Side-chain replacements in a nanobody designed against UPF0201 protein DRO33_05315

The target is UPF0201 protein DRO33_05315 from unclassified Candidatus Bathyarchaeota.

Target sequence: MGRARKGGALREVEDLVATPVNPTEDPDKVRRAVENVLFGAEYELRSAGVGQVLVARARGLDALSKLRALIRMERISDAFRAALMSGVEGDRIVFYLNKQAAYVRHLSLSEPSGESPLGPIRFEVRCDDPKALIDWLAPRTV

Starting nanobody, numbered sequentially along the chain: QVQLQESGGGLVQAGGSLRLSCAASGSKISDKAVGWYRQAPGKQREFVAISSGDASGYAGSVKGRFTISRDNAKNTVYLQMNSLEPEDTAVYYCNVIYRILQYWGQGTQVTVSA

Computed backbone of the complex, before any changes:
Amino acid sequence: MGRARKGGALREVEDLVATPVNPTEDPDKVRRAVENVLFGAEYELRSAGVGQVLVARARGLDALSKLRALIRMERISDAFRAALMSGVEGDRIVFYLNKQAAYVRHLSLSEPSGESPLGPIRFEVRCDDPKALIDWLAPRTV
Amino acid sequence: QVQLQESGGGLVQAGGSLRLSCAASGSKISDKAVGWYRQAPGKQREFVAISSGDASGYAGSVKGRFTISRDNAKNTVYLQMNSLEPEDTAVYYCNVIYRILQYWGQGTQVTVSA
Repeated sequence: MGRARKGGALREVEDLVATPVNPTEDPDKVRRAVENVLFGAEYELRSAGVGQVLVARARGLDALSKLRALIRMERISDAFRAALMSGVEGDRIVFYLNKQAAYVRHLSLSEPSGESPLGPIRFEVRCDDPKALIDWLAPRTV
Repeated sequence: QVQLQESGGGLVQAGGSLRLSCAASGSKISDKAVGWYRQAPGKQREFVAISSGDASGYAGSVKGRFTISRDNAKNTVYLQMNSLEPEDTAVYYCNVIYRILQYWGQGTQVTVSA
């Protein structure tokens, strides 16, 4: 009998990521920003008023591997963990990243409205054990 | 905590140039992302430029005219603004990302006259 908490929680990770693509933005650069923080996603560009929304969907822990690497490289695990914990709602974790920072492969948390009308990258991560996912993604550094 | 102080703003005629400076204290910026935003009267704050390592990004409205750079020895970030237009008139804010948080300066006024 394996440990139910480890096996069950981390196998059923689903990621939904969305960010605006405004008329003044280059869609290829917006996609690049998302690709810098999300691995192996399927992308869909949807019309939304005068602009568009880039939607990315991915599954499994591997999809979050780039984000995890950036968290470790920037040595921001404890701070990112706090933000992830505050974003837990039931079986999901919601947080927002600065899109321009992501484009240059740097992590910055953003408010839901973003730093400007260009808007942030919104992550919604669903799994059956958000705290276990957070422990894996942004472990305590003592 | 990071403290930021912008300078170099002023009044300039259309077609002219200005160089903005942002001196950082309290942390080195060499391994941080740095950027510029601006806000014109009655408008929302607008992204201008960002830099991290070798990478940089610009708003479409300023691409080719503005250049972000930094001097890590002086712990200072710059915005070189060329071919200025009246639509560039705004308060310009320096921004640094430190430990996932964004820190902002108080801003410097740039006014471009026709």

All structures and binding changes described here are computed predictions for each variant, and none is measured.

The first candidate combines Gly57Tyr in CDR2 with Ile100Tyr and Gln102Asn in CDR3. Gly57 hardly reaches the target, Ile100 lies against target Ile76, Ala79, Phe80 and Leu109, and Gln102 hydrogen-bonds to target Ser108, Leu109 and Glu115. Predicted affinity is lower than for the starting design, which remains the running best. Tyr57 gains target Lys29, Gln100 and Tyr103, but Tyr100 loses Phe80 and a backbone hydrogen bond with Leu109, and Asn102 bonds only to Ser108. The CDR3 losses may outweigh the gain.

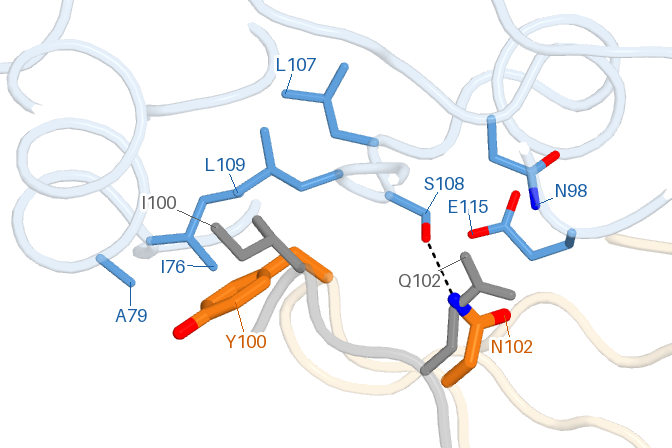
Ile100Tyr and Gln102Asn near target Ile76, Ala79, Ser108, Leu109 and Glu115, with old side chains gray, new ones orange and target residues blue. These views use one predicted model apiece and draw its polar contacts as dashes; some don't hold up in repeat predictions, and the text doesn't count them.

Ser56Ala alters a CDR2 residue that only grazes target Tyr103 and Val104. Predicted affinity is essentially unchanged, and the replacement is not kept. Alanine is equally peripheral, so the hydroxyl appears to contribute little.

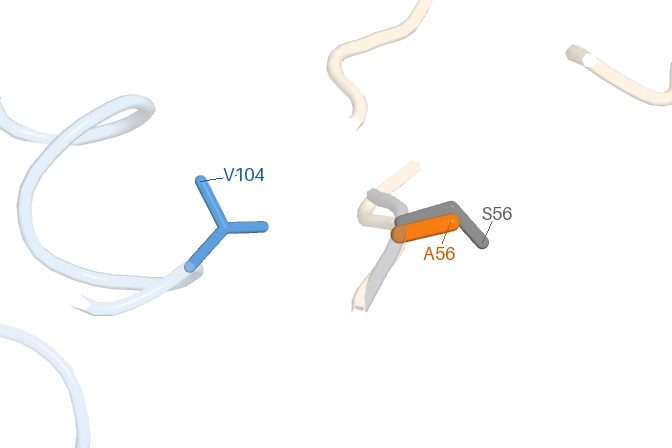
Ser56Ala beside target Val104.

Arg99Ile replaces a CDR3 residue in marginal contact with target Ile76 and Ala79. The candidate underperforms in silico by a wide margin and is dropped. No reliable complex is predicted. Arginine's sparse contacts do not explain this, although a branched hydrophobic residue might disturb the loop.

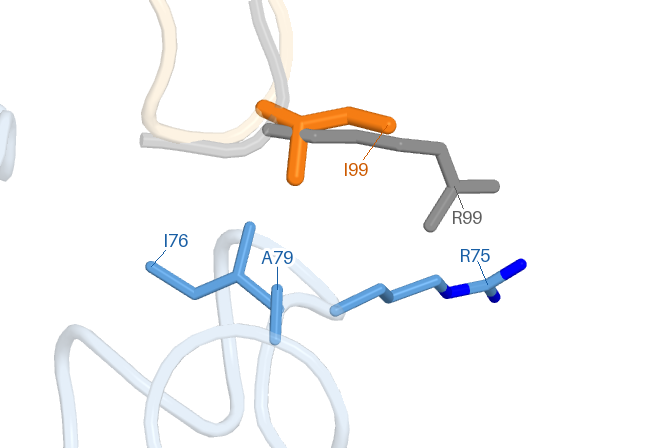
Arg99Ile with target Arg75, Ile76 and Ala79.

Ala55Gly removes a CDR2 methyl group that rests on target Val104. The replacement is expected neither to help nor to hurt, and Ala55 stays. Glycine largely loses that contact, perhaps offset by binder Ser52 bonding to the Val104 backbone and binder Asp54 meeting target Arg105.

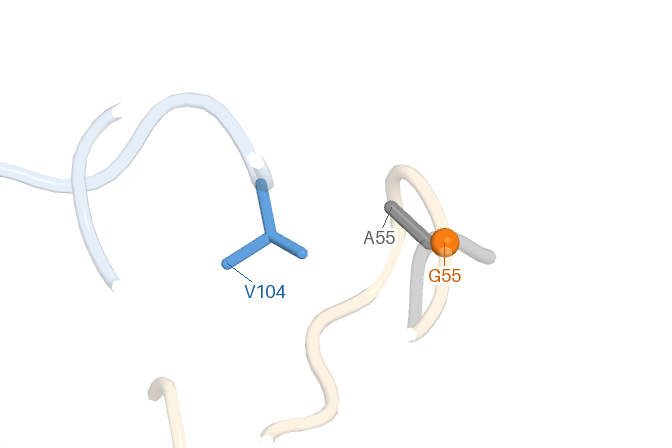
Ala55Gly beside target Val104.

The next candidate carries Asp31Lys, Ala55Met and Ile97His. Asp31 in CDR1 skims target His106, Ala55 touches target Val104, and Ile97 in CDR3 contacts target His106 and Ser108. Together they are expected to hurt, and none is retained. Lys31 stays peripheral, Met55 adds target Arg105, and His97 adds target Asn98 and a hydrogen bond to Ser108. These added contacts do not account for the decline.

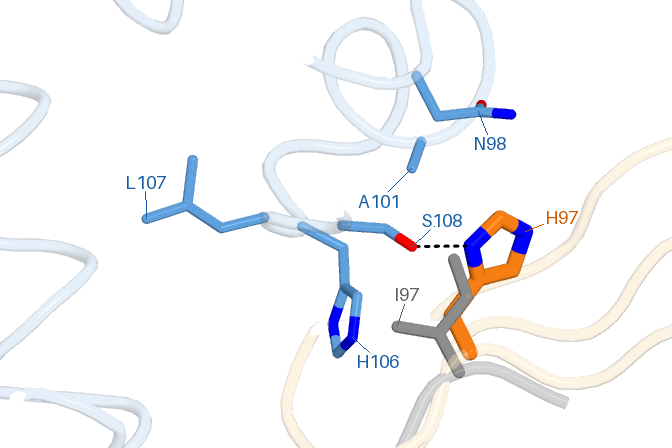
Ile97His among target Asn98, Ala101, His106 and Ser108.

Gly57Leu adds a side chain where glycine scarcely meets target Tyr103 and Val104. Predicted affinity is much higher, and this candidate becomes the running best. Leucine lies against target Lys29, Gln100 and Tyr103, probably filling vacant space over the aromatic ring and the nonpolar parts of the other two side chains. Binder Ser52 also gains a hydrogen bond to target His106, while binder Ile97 loses contact with it. Tyr57 reaches the same three residues, so its benefit may have been masked by the accompanying replacements.

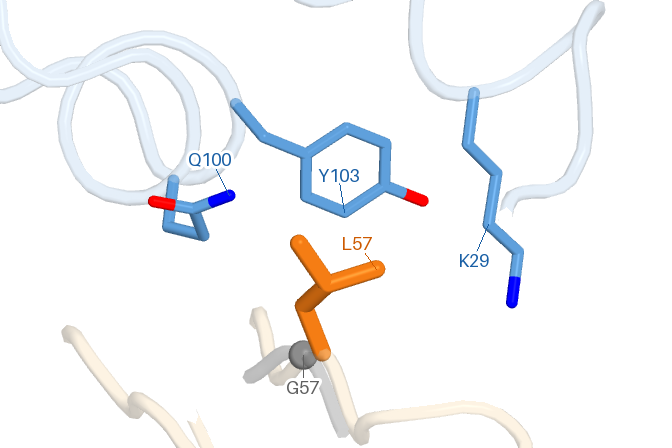
Gly57Leu with target Lys29, Gln100 and Tyr103.

Ile50Leu, Ser52Tyr and Gln102Phe are tested together. Ile50 in CDR2 covers target Gln100, Ala101 and Val104, Ser52 bonds to target His106, and Gln102 bonds to target Ser108 and Glu115. The combination is expected to hurt badly and is discarded. Leu50 keeps the same partners, but both aromatic residues trade hydrogen bonds for packing, and binder Leu57 loses target Lys29. The added bulk may shift the nanobody, though no single replacement can be blamed.

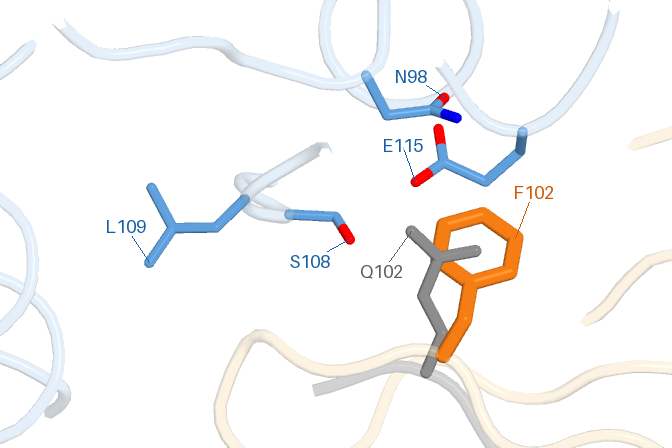
Gln102Phe near target Asn98, Ser108, Leu109 and Glu115.

Ile50Met alone changes the residue covering target Gln100, Ala101 and Val104. It underperforms the running best in silico and is not kept. Methionine touches the same residues, but the bond from binder Ser52 to target His106 disappears, and binder Ile100 loses target Phe80 and Ser108 while gaining Ala79. The more rigid isoleucine probably seats the interface better.

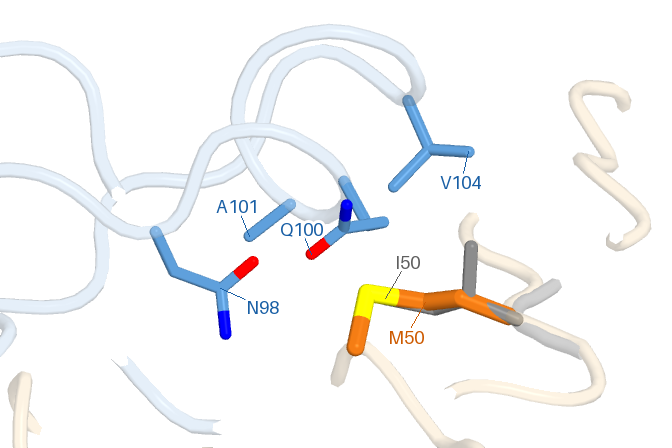
Ile50Met against target Asn98, Gln100, Ala101 and Val104.

Another candidate joins Lys32Phe, Ser52Asp and Ala55Val. Lys32 in CDR1 brushes target His106, Ser52 bonds to it, and both Ser52 and Ala55 touch target Val104. Predicted affinity is lower, so the running best stands. Phe32 remains marginal, Val55 adds target Tyr103, and Asp52 no longer bonds to His106. Binder Ile100 also loses its backbone bond with target Leu109. A charge beside the nonpolar Val104 may be costly, but its effect is not isolated.

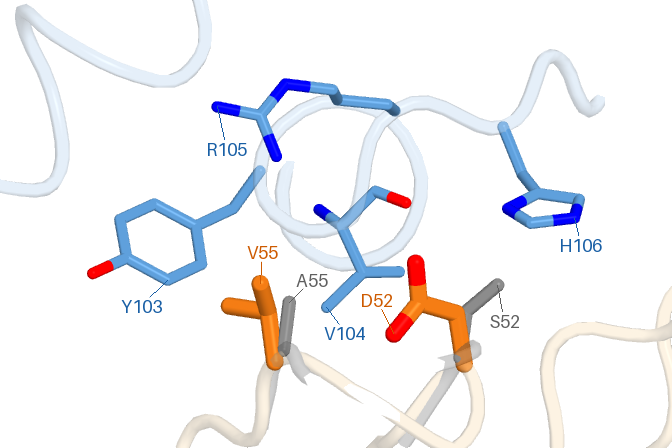
Ser52Asp and Ala55Val with target Tyr103, Val104, Arg105 and His106.

Ala33His enlarges a CDR1 residue that sits directly against target His106. The candidate falls far short of the running best in silico and is set aside. It cannot be placed on the target with confidence, suggesting that a ring does not fit where the methyl group sits.

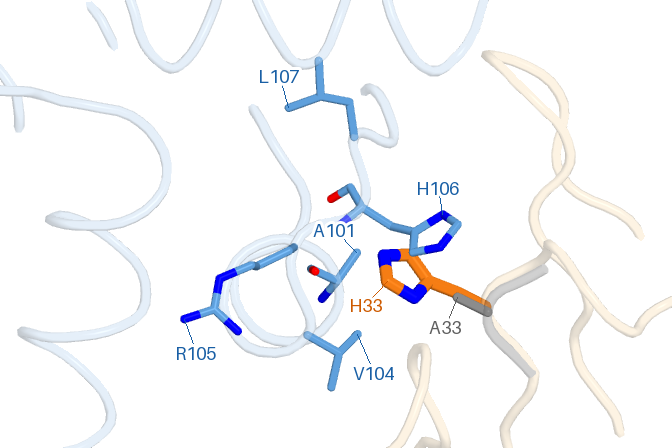
Ala33His overlaid on the earlier design's pose, near target Ala101, Val104 and His106.

Ile97Ser shortens a residue that contacts target Ala101 and Ser108 in the running best. This is expected to hurt, and isoleucine stays. Serine hydrogen-bonds to Ser108 but loses Ala101, while the bonds from binder Ser52 to target His106 and from binder Ile100 to Ser108 vanish. As with His97, a polar bond seems a poor substitute for aliphatic packing.

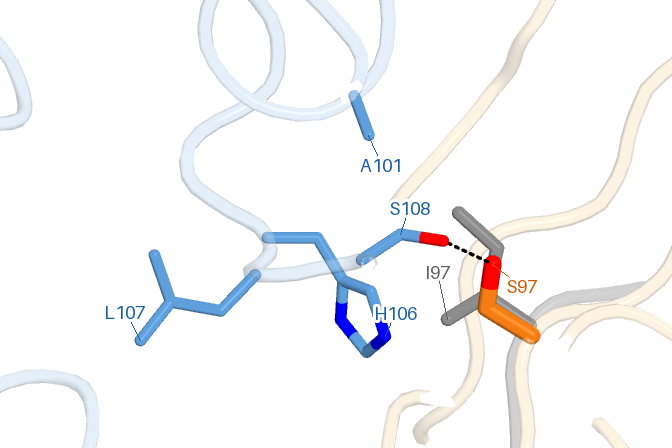
Ile97Ser near target Ala101, His106 and Ser108.

Ala33Val, Ile50Arg and Ser56Asp alter, respectively, the contact with target His106, the cover over target Gln100, Ala101 and Val104, and a glancing contact with target Tyr103 and Val104. Predicted affinity is far lower, and the set is dropped. The binding geometry is uncertain. Crowding at position 33 and a buried charge at position 50 are both plausible causes.

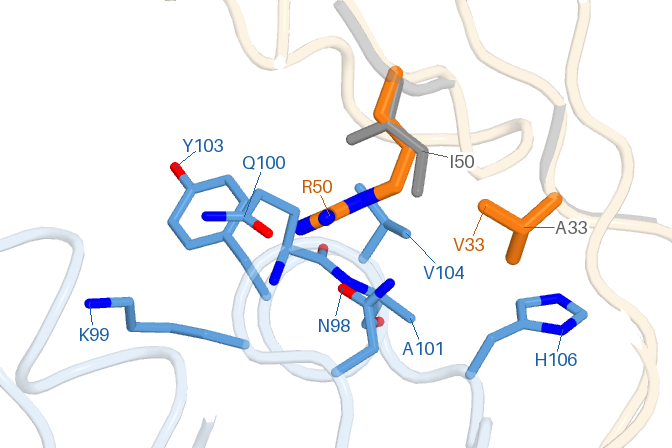
Ile50Arg and Ala33Val overlaid on the earlier design's pose, near target Gln100, Ala101, Val104 and His106.

Gln102Met replaces the amide that hydrogen-bonds to target Ser108 and Glu115. The candidate outperforms the running best in silico and takes its place. Methionine gives up both bonds and rests against target Asn98, while binder Ile100 loses its backbone bond to Ser108. A flexible nonpolar chain may be cheaper to bury than an amide, and may fit more easily than the rigid Phe102.

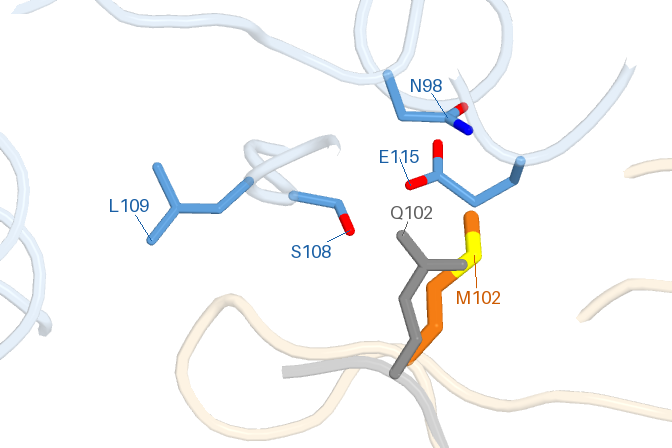
Gln102Met among target Asn98, Ser108, Leu109 and Glu115.

Ser56Asp, Arg99Asp and Ile100Leu follow together. Ser56 and Arg99 lie at the interface edge, whereas Ile100 contacts target Ile76, Phe80, Leu107, Ser108 and Leu109. The combination is expected to help, and all three enter the running best. Both aspartates remain peripheral, and binder Ser52 loses its bond to target His106. Leu100 keeps isoleucine's partners and the backbone bond with Leu109, and adds target Ala79. Better filling of this hydrophobic patch is plausible, but leucine's share is not isolated.

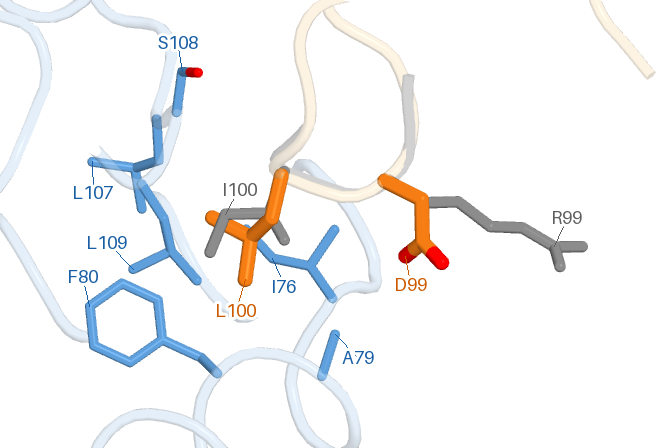
Ile100Leu and Arg99Asp with target Ile76, Ala79, Phe80, Leu107 and Leu109.

The next candidate combines Ile50Leu, Asp56Gln and Met102Arg. Ile50 covers target Gln100, Ala101 and Val104, Asp56 skirts target Tyr103 and Val104, and Met102 touches target Asn98. It underperforms heavily in silico and is discarded. No dependable binding mode emerges. Leu50 appears in both this and an earlier large decline, but a charge at position 102 could also be responsible.

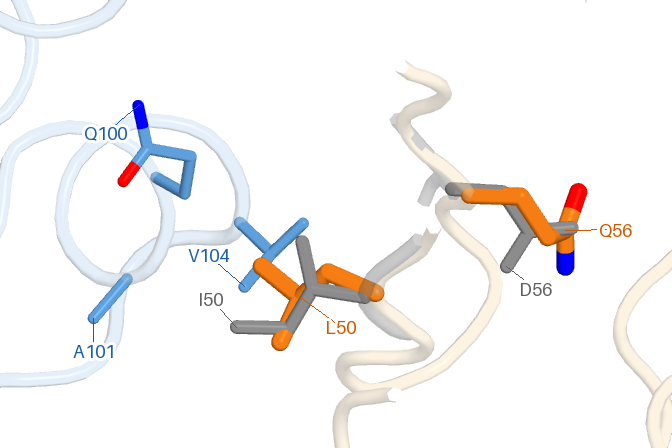
Ile50Leu and Asp56Gln overlaid on the earlier design's pose, near target Gln100, Ala101 and Val104.

Lys32Leu removes a charge in faint contact with target His106. The candidate performs about level with the running best in silico and is not adopted. Leucine is just as marginal, which probably explains the indifference. Binder Ser52 gains a bond to the target Val104 backbone, and binder Leu100 loses target Ile76.

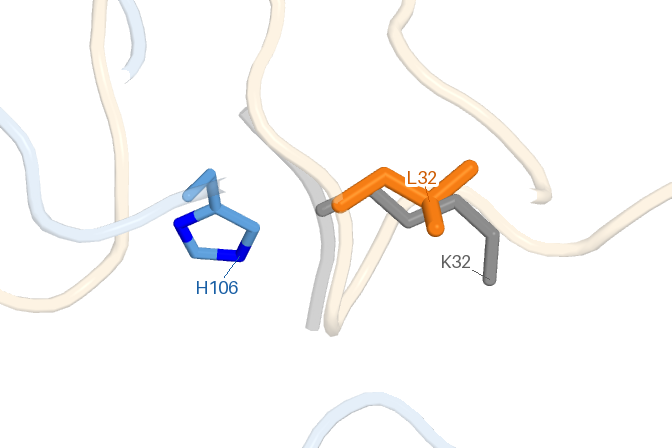
Lys32Leu beside target His106.

Asp99Lys reverses a charge at the fringe of target Ile76 and Ala79. Predicted affinity holds steady, and Asp99 stays. Lysine makes the same slight contacts. With arginine, aspartate and lysine tolerated but isoleucine not, polarity seems to matter more than the sign of the charge.

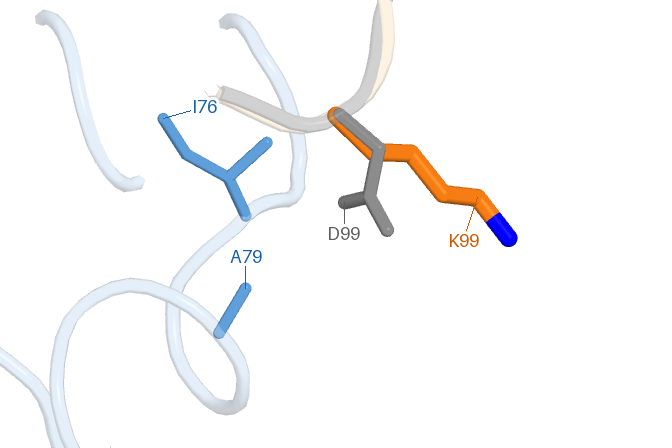
Asp99Lys near target Ile76 and Ala79.

Leu100Thr changes the residue nestled among target Ile76, Ala79, Phe80, Leu107, Ser108 and Leu109. Predicted affinity is much lower, and leucine is retained. The complex is no longer modelled confidently. Threonine is probably too short and polar for this patch.

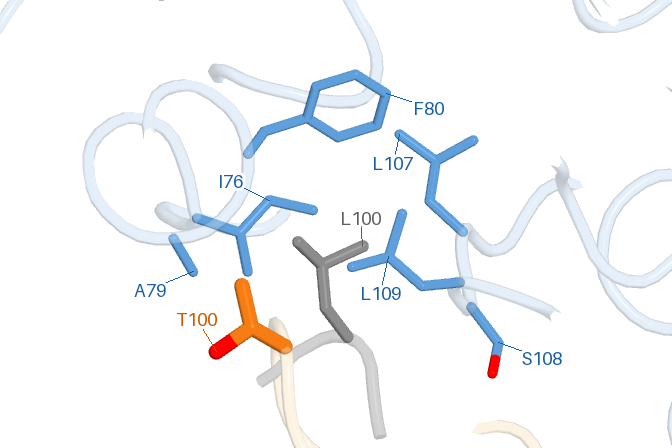
Leu100Thr overlaid on the earlier design's pose, among target Ile76, Ala79, Phe80, Leu107 and Leu109.

The best design overall carries Ser56Asp, Gly57Leu, Arg99Asp, Ile100Leu and Gln102Met. Its interface is modelled with confidence, and its predicted affinity is far higher than that of the starting design.

Final nanobody: QVQLQESGGGLVQAGGSLRLSCAASGSKISDKAVGWYRQAPGKQREFVAISSGDADLYAGSVKGRFTISRDNAKNTVYLQMNSLEPEDTAVYYCNVIYDLLMYWGQGTQVTVSA

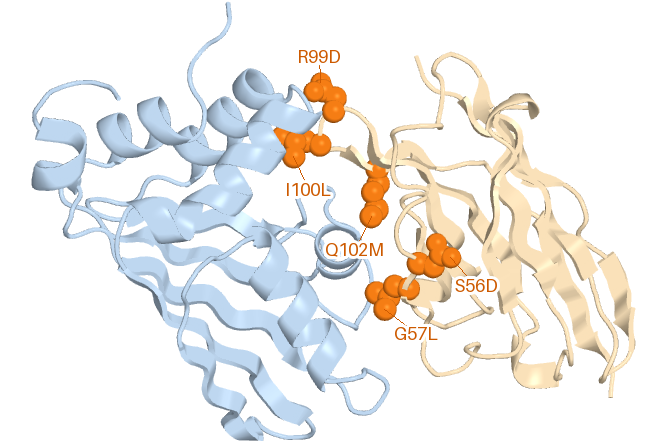
The final complex, with the target pale blue, the binder pale orange and side chains that differ from the start as orange spheres.

For this target, the predictions favor aliphatic side chains at the main contacts. These are leucine at binder position 57 against target Lys29, Gln100 and Tyr103, isoleucine at 50 over target Gln100, Ala101 and Val104, and leucine or isoleucine at 100 in the patch around target Ile76, Phe80 and Leu109. Isoleucine at 97 and methionine at 102 are favored over polar residues that hydrogen-bond to target Ser108. Framework Tyr37, Gln44 and Phe47, which are never varied, contact target Glu115, Pro117 and Leu118.

The predictions also favor a small residue at binder position 33, facing target His106, and a charged one of either sign at 99, while positions 32, 55 and 56 allow some latitude. They argue against a bulky residue at 33, methionine at 50, isoleucine at 99 and small polar residues at 97 or 100. Other replacements at 50 and 52 are disfavored only in combinations, so their individual costs remain uncertain.